Researcher: The target is a bacterial DUF523 domain-containing protein: MSPGAWPRPRVVVSACLGFAAVRYSGELIPDKVVAALKEHVDFVPVCPEVEIGLGVPRPVVRLVRGEEGPRMVQPKTGEDLTERMRAFSQRFLQGLGEVEGFLLKNRSPSCALKDAKRYAHAEGGGVVGKGPGLFAQAVEEVQTVGK

The starting minibinder is: MKSKKEKIFEEVKEAIEKLMSSKKKATATLEFPTEEDYIYAILVAFNIKKKLRKIKKEKKAKNKVKDKEKNFLPFFQSDDNGKLHIESFDEDEQ

Here is the predicted structure of the unmutated complex.
Amino acid sequence: MSPGAWPRPRVVVSACLGFAAVRYSGELIPDKVVAALKEHVDFVPVCPEVEIGLGVPRPVVRLVRGEEGPRMVQPKTGEDLTERMRAFSQRFLQGLGEVEGFLLKNRSPSCALKDAKRYAHAEGGGVVGKGPGLFAQAVEEVQTVGK
Amino acid sequence: MKSKKEKIFEEVKEAIEKLMSSKKKATATLEFPTEEDYIYAILVAFNIKKKLRKIKKEKKAKNKVKDKEKNFLPFFQSDDNGKLHIESFDEDEQ
């Protein structure tokens, strides 16, 4: 694929998609789209869960439906990570500079655009909805403020 | 006749233009028959965003423009199965 002499767009990408083995289980996920785009795009890799200090490997996190919106919790530790993730996301986006887009991991409670599961309780109890991950939500919020 | 890449470029550009002419927040979804075409379409969307930002900066540098312009974000996720999703939003400059 060769788009000619276009200037290289700068794009934020989920780090697990071919840049680092940072899935919660320690996996790296080869992604054919990301691989093909590397020759034409300046990628800025990010793993929000690692950046807030959860480590690799790490216990799973879940989005739990609450009356004031989703909460990010880690059932094994009992920690509520919502404000840490939102604070990181704001700092990252404020320091990011201009980018032409985002290419993020599906189903992630941090990165998913639309298909992160929402649970009834931290311990499970069934999926009661889907929506963006907390990092993806912050991206949309910065976009609507006109930055 | 236009090449395949030129056709994809025009299709993505037209979708973005229609999205940006709408008065409400909207999403455009395009499908492409091959992964290669989808990858190219993604790159086109990123490059259109970069070019439009440059044009907007040049207009502001020459003189102040009061007209409100809609904006868009190329925002993709892994495993989109060859679908290109582009979201619009209003940019309030008043």

Modeller: Every structure and binding outcome here is a computed prediction, not a measurement.

Researcher: Binder N47, in helix 2, rests against target W6, and binder E87, in strand 3, lies near the like-charged target E140. Tighter or looser binding after N47→S and E87→Q?

Modeller: Tighter, by prediction, so this mutant becomes the parent sequence. S47 still meets target W6, and binder K25 gains a salt bridge to target E140. Removing charge repulsion may help, though neither replacement is tested alone.

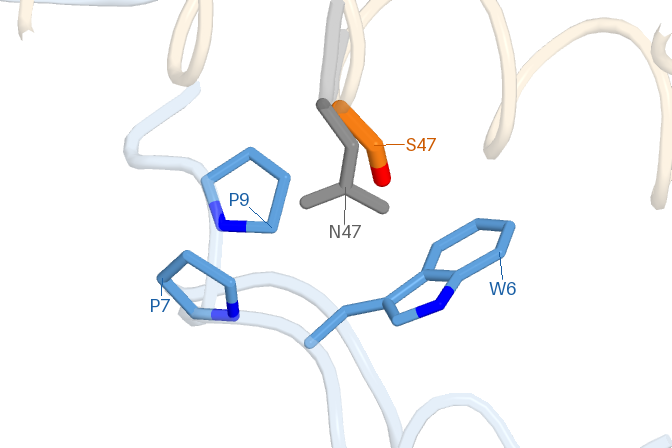
N47→S, with the old side chain gray, the new one orange, and target W6, P7 and P9 blue. Only one of the repeated predictions is pictured each time, with dashes for its possible hydrogen bonds; the text follows the consensus of the predictions, so the two can differ.

Researcher: In binder strand 2, F76 pairs with the backbone of target F102 and L104, and Q77 hydrogen-bonds to target L113, K114 and D115. In the binder's loops, D79 salt-bridges target R107 and F89 meets target Q143 and T144. Say whether F76→I, Q77→E, D79→L and F89→V hurt or help.

Modeller: Neither, as modelled, so the parent sequence stays. The backbone pairing survives, and I76 and L79 reach target L103 and K105 respectively, perhaps offsetting lost salt bridges and E77's repulsion from target D115.

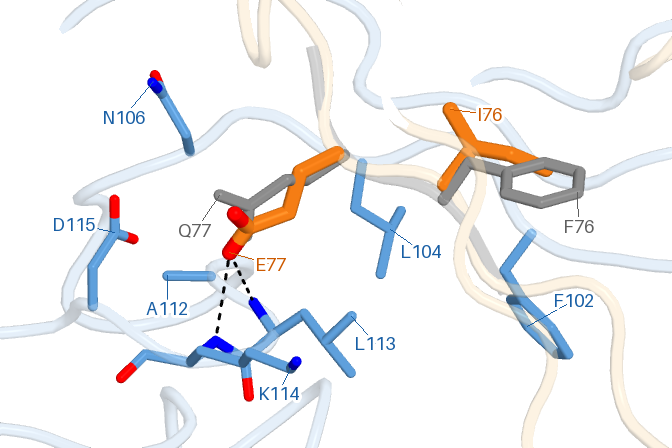
Q77→E and F76→I beside target F102, L104, L113 and D115.

Researcher: Binder K5 grazes target M1, Y38 touches target V33, and S47 touches target W6. Loop residue S78 hydrogen-bonds to target L104 and N106. How does the K5→F, Y38→V, S47→V, S78→Y mutant stack up against the parent sequence?

Modeller: Behind it in predicted binding. V47 loses target W6, and Y78 trades the serine's bonds for contacts with target D31, V33 and L103. The ring may be too bulky for the serine's site, although the other replacements could contribute.

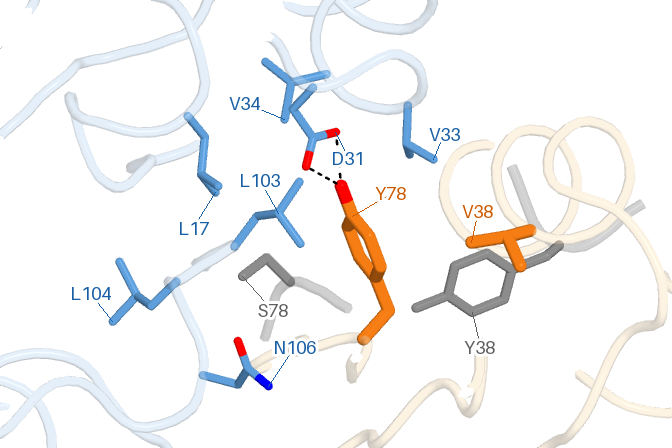
S78→Y and Y38→V with target D31, V33, L104 and N106.

Researcher: In binder helix 2, F46 nestles against target P9, V11 and G101, while K50 lies along target P7 and R8 and salt-bridges target E100. Do F46→M and K50→E help or hurt?

Modeller: They hurt badly in the prediction, which yields no reliable complex. With no contacts to read, I can only infer that a glutamate repels target E100, possibly compounded by losing the aromatic ring.

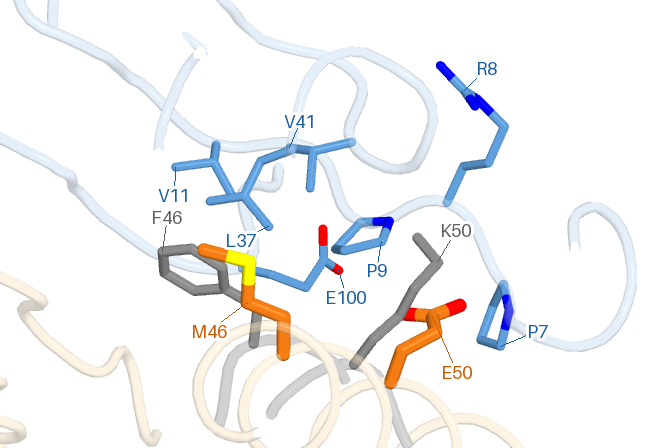
F46→M and K50→E with target P7, P9, V11 and E100.

Researcher: Take binder F46 again, with Q87, which skims target L113 and E140. Tighter or looser after F46→V and Q87→V?

Modeller: Neither, really, as computed. V46 touches target P9 and E100, while V87 makes no lasting contact. A smaller hydrophobic residue seems tolerable at 46, but the parent sequence stands.

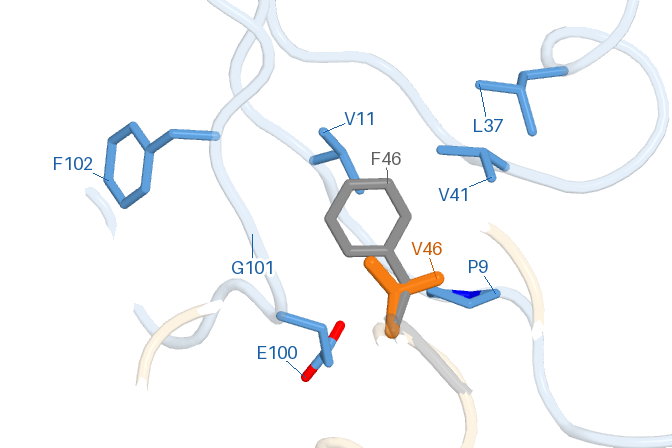
F46→V near target P9, V11 and E100.

Researcher: Binder K4 and K5, in helix 1, have little or no target contact, and K49 leans on target E100. Say whether K4→E, K5→E and K49→M, together with Q87→I, hurt or help.

Modeller: They are predicted to hurt. M49 still meets target E100 and I87 reaches target L113, but binder Q77 loses hydrogen bonds to target K114 and D115. Those losses, or removing a positive charge beside target E100, could be responsible.

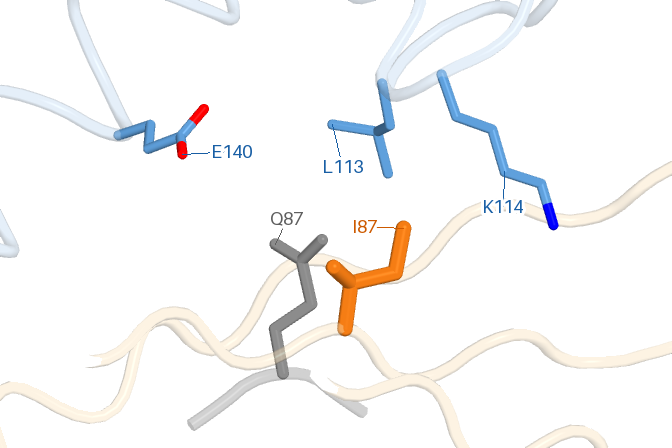
Q87→I near target L113, K114 and E140.

Researcher: In binder helix 2, I39 contacts target V33, A36 and L37, and S47 touches target W6. Binder K51 and E93 have no stable partners. How does the I39→T, S47→R, K51→L, E93→N mutant stack up?

Modeller: Ahead in predicted binding, and it becomes the parent sequence. T39 keeps target V33 and L37, R47 lies against target W6, and N93 reaches target T144 and V145. Arginine suits an aromatic neighbour and the tail contact may help, but no single replacement can take the credit.

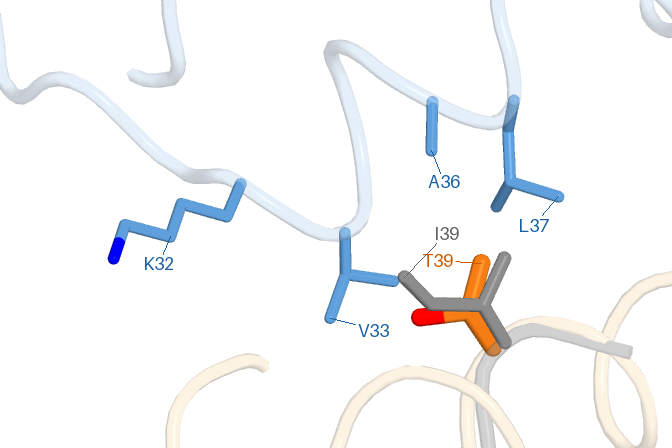
I39→T beside target K32, V33, A36 and L37.

Researcher: Binder I42 only brushes target V33 and L37, as E91 does target T144 and G146. Do I42→L and E91→D help or hurt?

Modeller: Neither, by prediction, so they are not kept. L42 settles against target L37 while D91 loses contact, probably too small an exchange to matter.

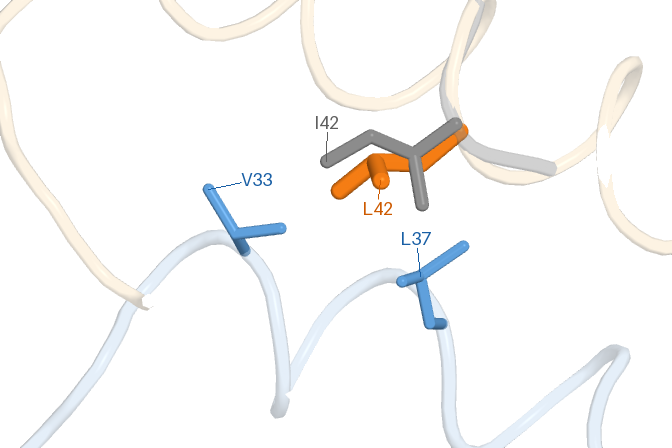
I42→L beside target V33 and L37.

Researcher: Binder F75, in strand 2, sits among target F102, L104, L113, A136, V139 and E140. Binder E35 touches target K32 and V33, L73 touches target F102 and Q143, and F89 also meets Q143. Tighter or looser after E35→D, L73→F, F75→I and F89→Q?

Modeller: Neither, really, in the model, and the parent sequence stays. D35 disengages, and I75 retains target F102, L113 and V139. F73 adds target G101 and Q89 hydrogen-bonds to the backbone of target Q143, which may compensate.

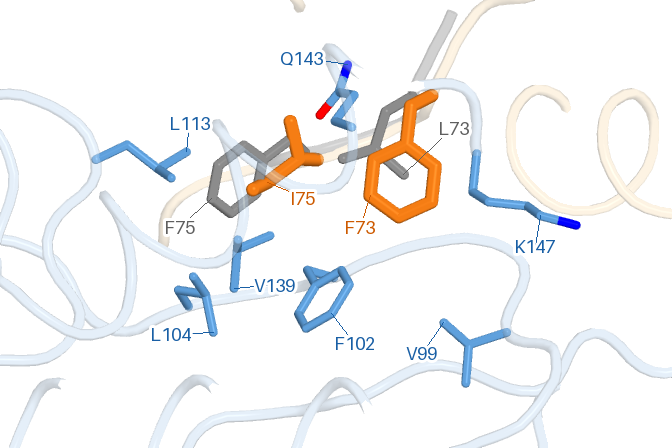
F75→I and L73→F among target F102, L104, L113, V139 and Q143.

Researcher: Binder F9 touches target W6, R53 engages target E98, V99 and E100, and F76 and Q77 hydrogen-bond strand 2 to the target. Say whether F9→W, R53→K, F76→R and Q77→N hurt or help.

Modeller: They hurt predicted binding. R76 salt-bridges target D31 but loses the backbone bond to target F102. N77 lets go of target L113, and binder F75 loses target F102 and V139, suggesting a less well seated strand.

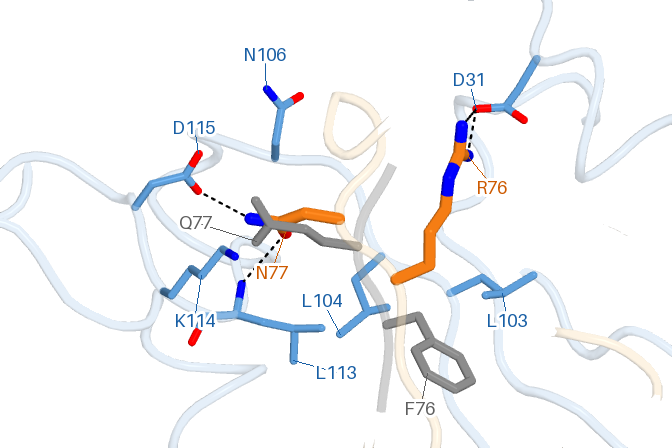
Q77→N and F76→R with target D31, L104, N106 and D115.

Researcher: Binder T39 contacts target V33 and L37, and F76 pairs with target F102 and L104. How does the T39→I, F76→I mutant compare with the parent sequence?

Modeller: Far behind it, as computed. I39 adds target A36, and I76 keeps the pairing and adds target L103, while binder F9, E35 and K49 lose contacts. That hardly explains so large a drop, especially as both isoleucines occur in an earlier mutant that holds level.

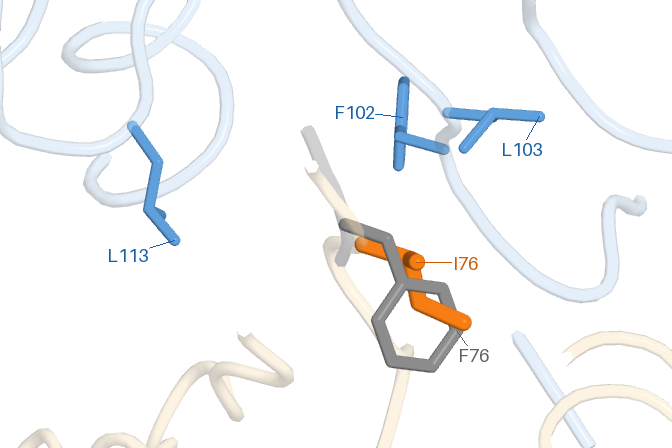
F76→I with target F102, L103 and L113.

Researcher: Binder V44, in helix 2, has no consistent target contact. Does V44→M help or hurt?

Modeller: Neither, by prediction, so valine stays. The longer methionine reaches target W6, but extra contact there apparently adds little.

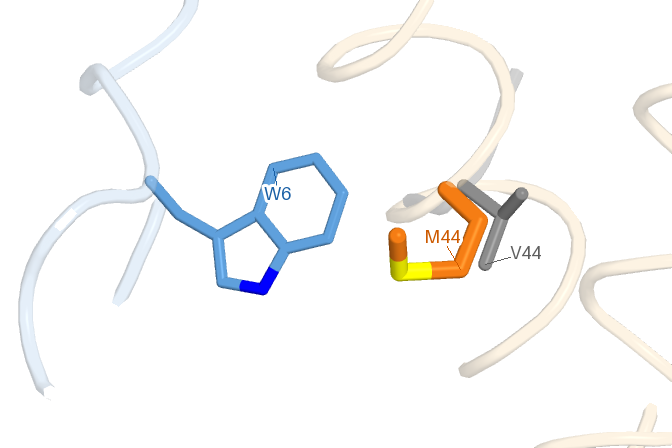
V44→M near target W6.

Researcher: Binder P74, just before strand 2, touches target E100 and G101 and pairs with target F102's backbone. Binder E91 skims target T144 and G146. Tighter or looser after P74→E and E91→Y?

Modeller: Looser, as modelled. E74 keeps only the backbone bond, Y91 grazes target T144, and binder S78 loses its bonds to the backbone of target L104 and N106. Proline may shape the strand's entry, and a glutamate may be unwelcome near target E100.

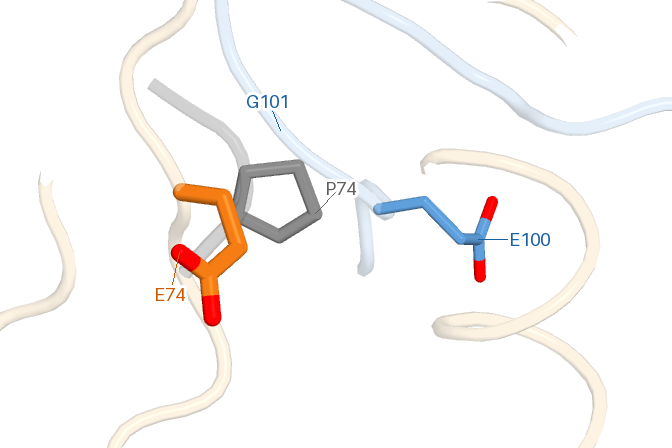
P74→E beside target E100 and G101.

Researcher: Binder F9 meets target W6, K50 salt-bridges target E100, F75 fills the hydrophobic site around target L104, and D90 brushes target T144. Say whether F9→Y, K50→D, F75→E and D90→Y hurt or help.

Modeller: They hurt predicted binding severely, and no dependable bound structure emerges. Burying a charge at 75 and facing target E100 with an acid are both plausible causes, which this mutant cannot separate.

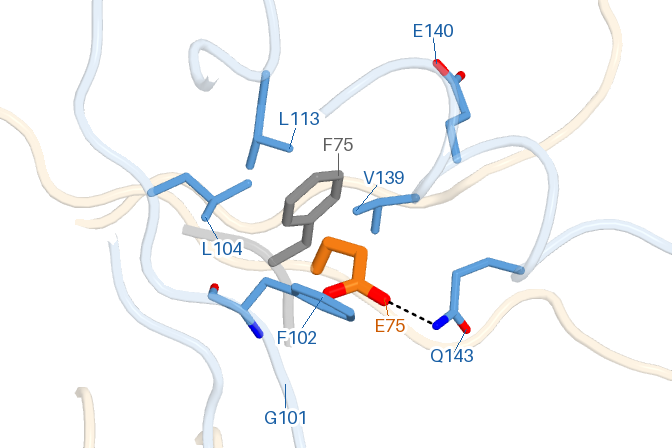
F75→E among target F102, L104, L113, V139 and E140.

Researcher: Binder T39 touches target V33 and L37, R47 touches target W6, N93 touches target T144 and V145, and L51 has no regular partner. How does the T39→I, R47→Y, L51→I, N93→E mutant stack up?

Modeller: Roughly level in the prediction, so it is not adopted. I39 adds target A36 and Y47 spans target W6 and P7, perhaps balancing the lost tail contacts at 93.

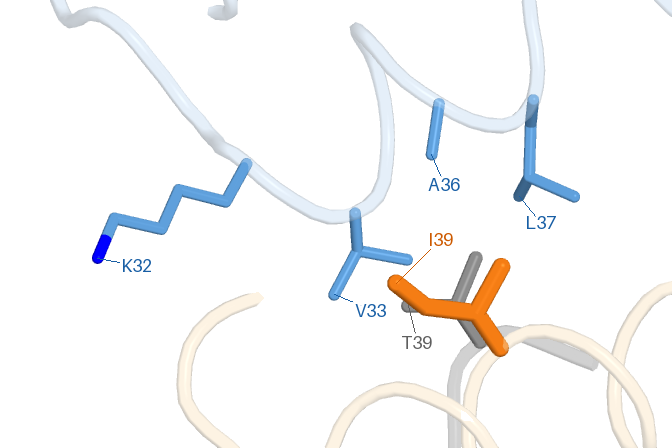
T39→I beside target K32, V33, A36 and L37.

Researcher: Take binder R47 and N93 again, with K49 against target E100 and D90 just reaching target T144. Do R47→W, K49→I, D90→K and N93→D help or hurt?

Modeller: They are expected to hurt. W47 covers target P3, W6 and P9, but K90 and D93 make no lasting contact. I49 still meets target E100. Both mutants that remove this lysine fall behind, hinting that its charge matters.

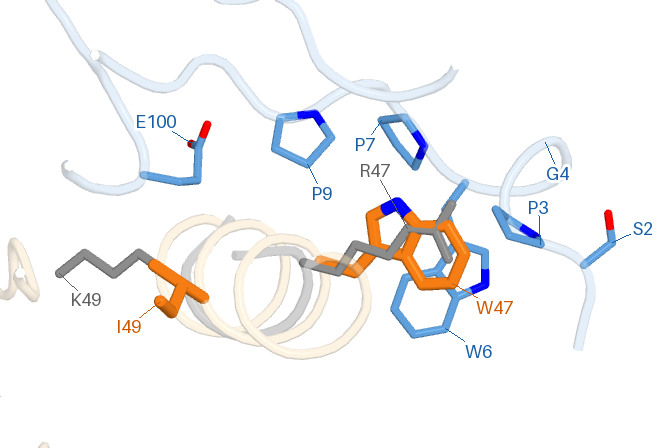
R47→W and K49→I with target P3, W6, P9 and E100.

Researcher: Binder N71, in the loop before strand 2, has no settled target contact. Tighter or looser after N71→Y?

Modeller: Tighter, by prediction, and this becomes the parent sequence. Y71 lies against target G146 and K147, while binder K49 and R53 gain hydrogen bonds to the target backbone from V145 to K147. The ring probably steadies the target's C-terminal end against helix 2, outweighing lost contacts with target Q143.

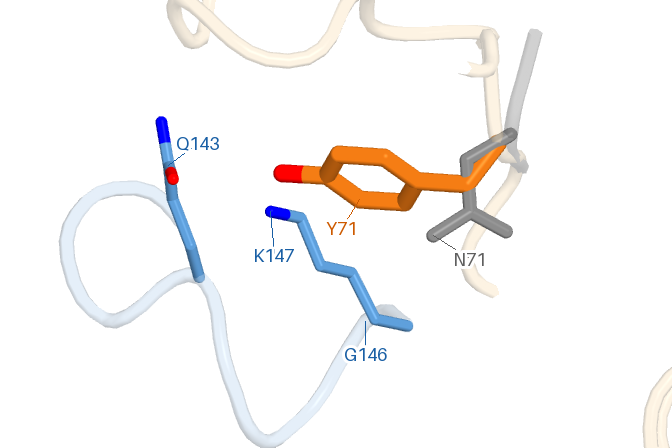
N71→Y near target Q143, G146 and K147.

Researcher: Binder R53 salt-bridges target E100 and bonds to the backbone of target V99, V145 and K147. Binder Y38, L73 and E91 touch target V33, F102 and K147 respectively. Say whether Y38→I, R53→K, L73→V and E91→P hurt or help.

Modeller: They hurt, as computed. K53 salt-bridges target E98 and E100 but loses target V145 and K147, P91 disengages, and binder K49 and Y71 lose target G146. Lysine probably cannot reproduce arginine's branched hydrogen bonding, though the other replacements may share the blame.

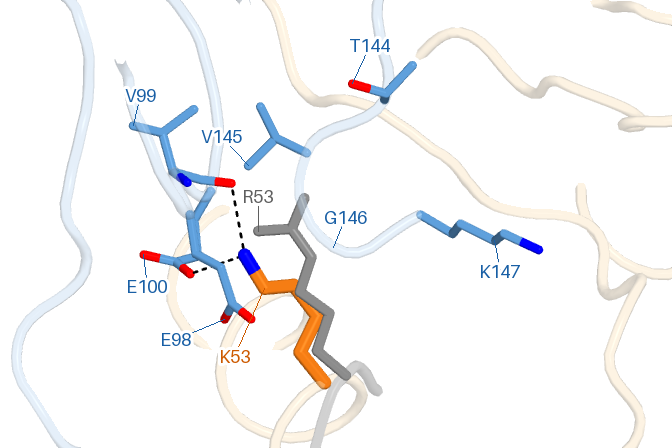
R53→K with target E98, V99, E100, V145 and K147.

Researcher: Which design is best overall?

Modeller: The one carrying I39→T, N47→R, K51→L, N71→Y, E87→Q and E93→N, which has a confidently modelled interface and is predicted to bind far better than the start: MKSKKEKIFEEVKEAIEKLMSSKKKATATLEFPTEEDYTYAILVAFRIKKLLRKIKKEKKAKNKVKDKEKYFLPFFQSDDNGKLHIQSFDEDNQ

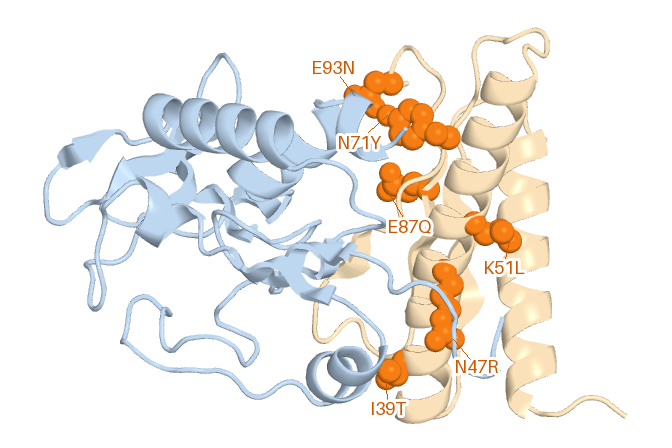
The whole final complex, with the target pale blue, the binder pale orange and side chains that differ from the start as orange spheres.

Researcher: What does this target want from a binder?

Modeller: The predictions favor a binder segment that pairs with the backbone of target F102 and L104, with proline at 74, a hydrophobic side chain at 75, phenylalanine at 76, and hydrogen-bonding glutamine and small serine at 77 and 78.

On binder helix 2, they favor a hydrophobic residue at 46, contact from 39 to target V33 and L37, and contact from 47 to target W6. Positively charged K49, K50 and R53 suit the acidic patch around target E100. Tyrosine at binder 71, against the target's C-terminal end, is the only gain traced to a single replacement, and a neutral residue at 87 seems to suit target E140.

They argue against acids at binder 50, 74 or 75, a bulky ring at 78, hydrophobic residues at 49 and lysine at 53, though each warning comes from mutants with several replacements.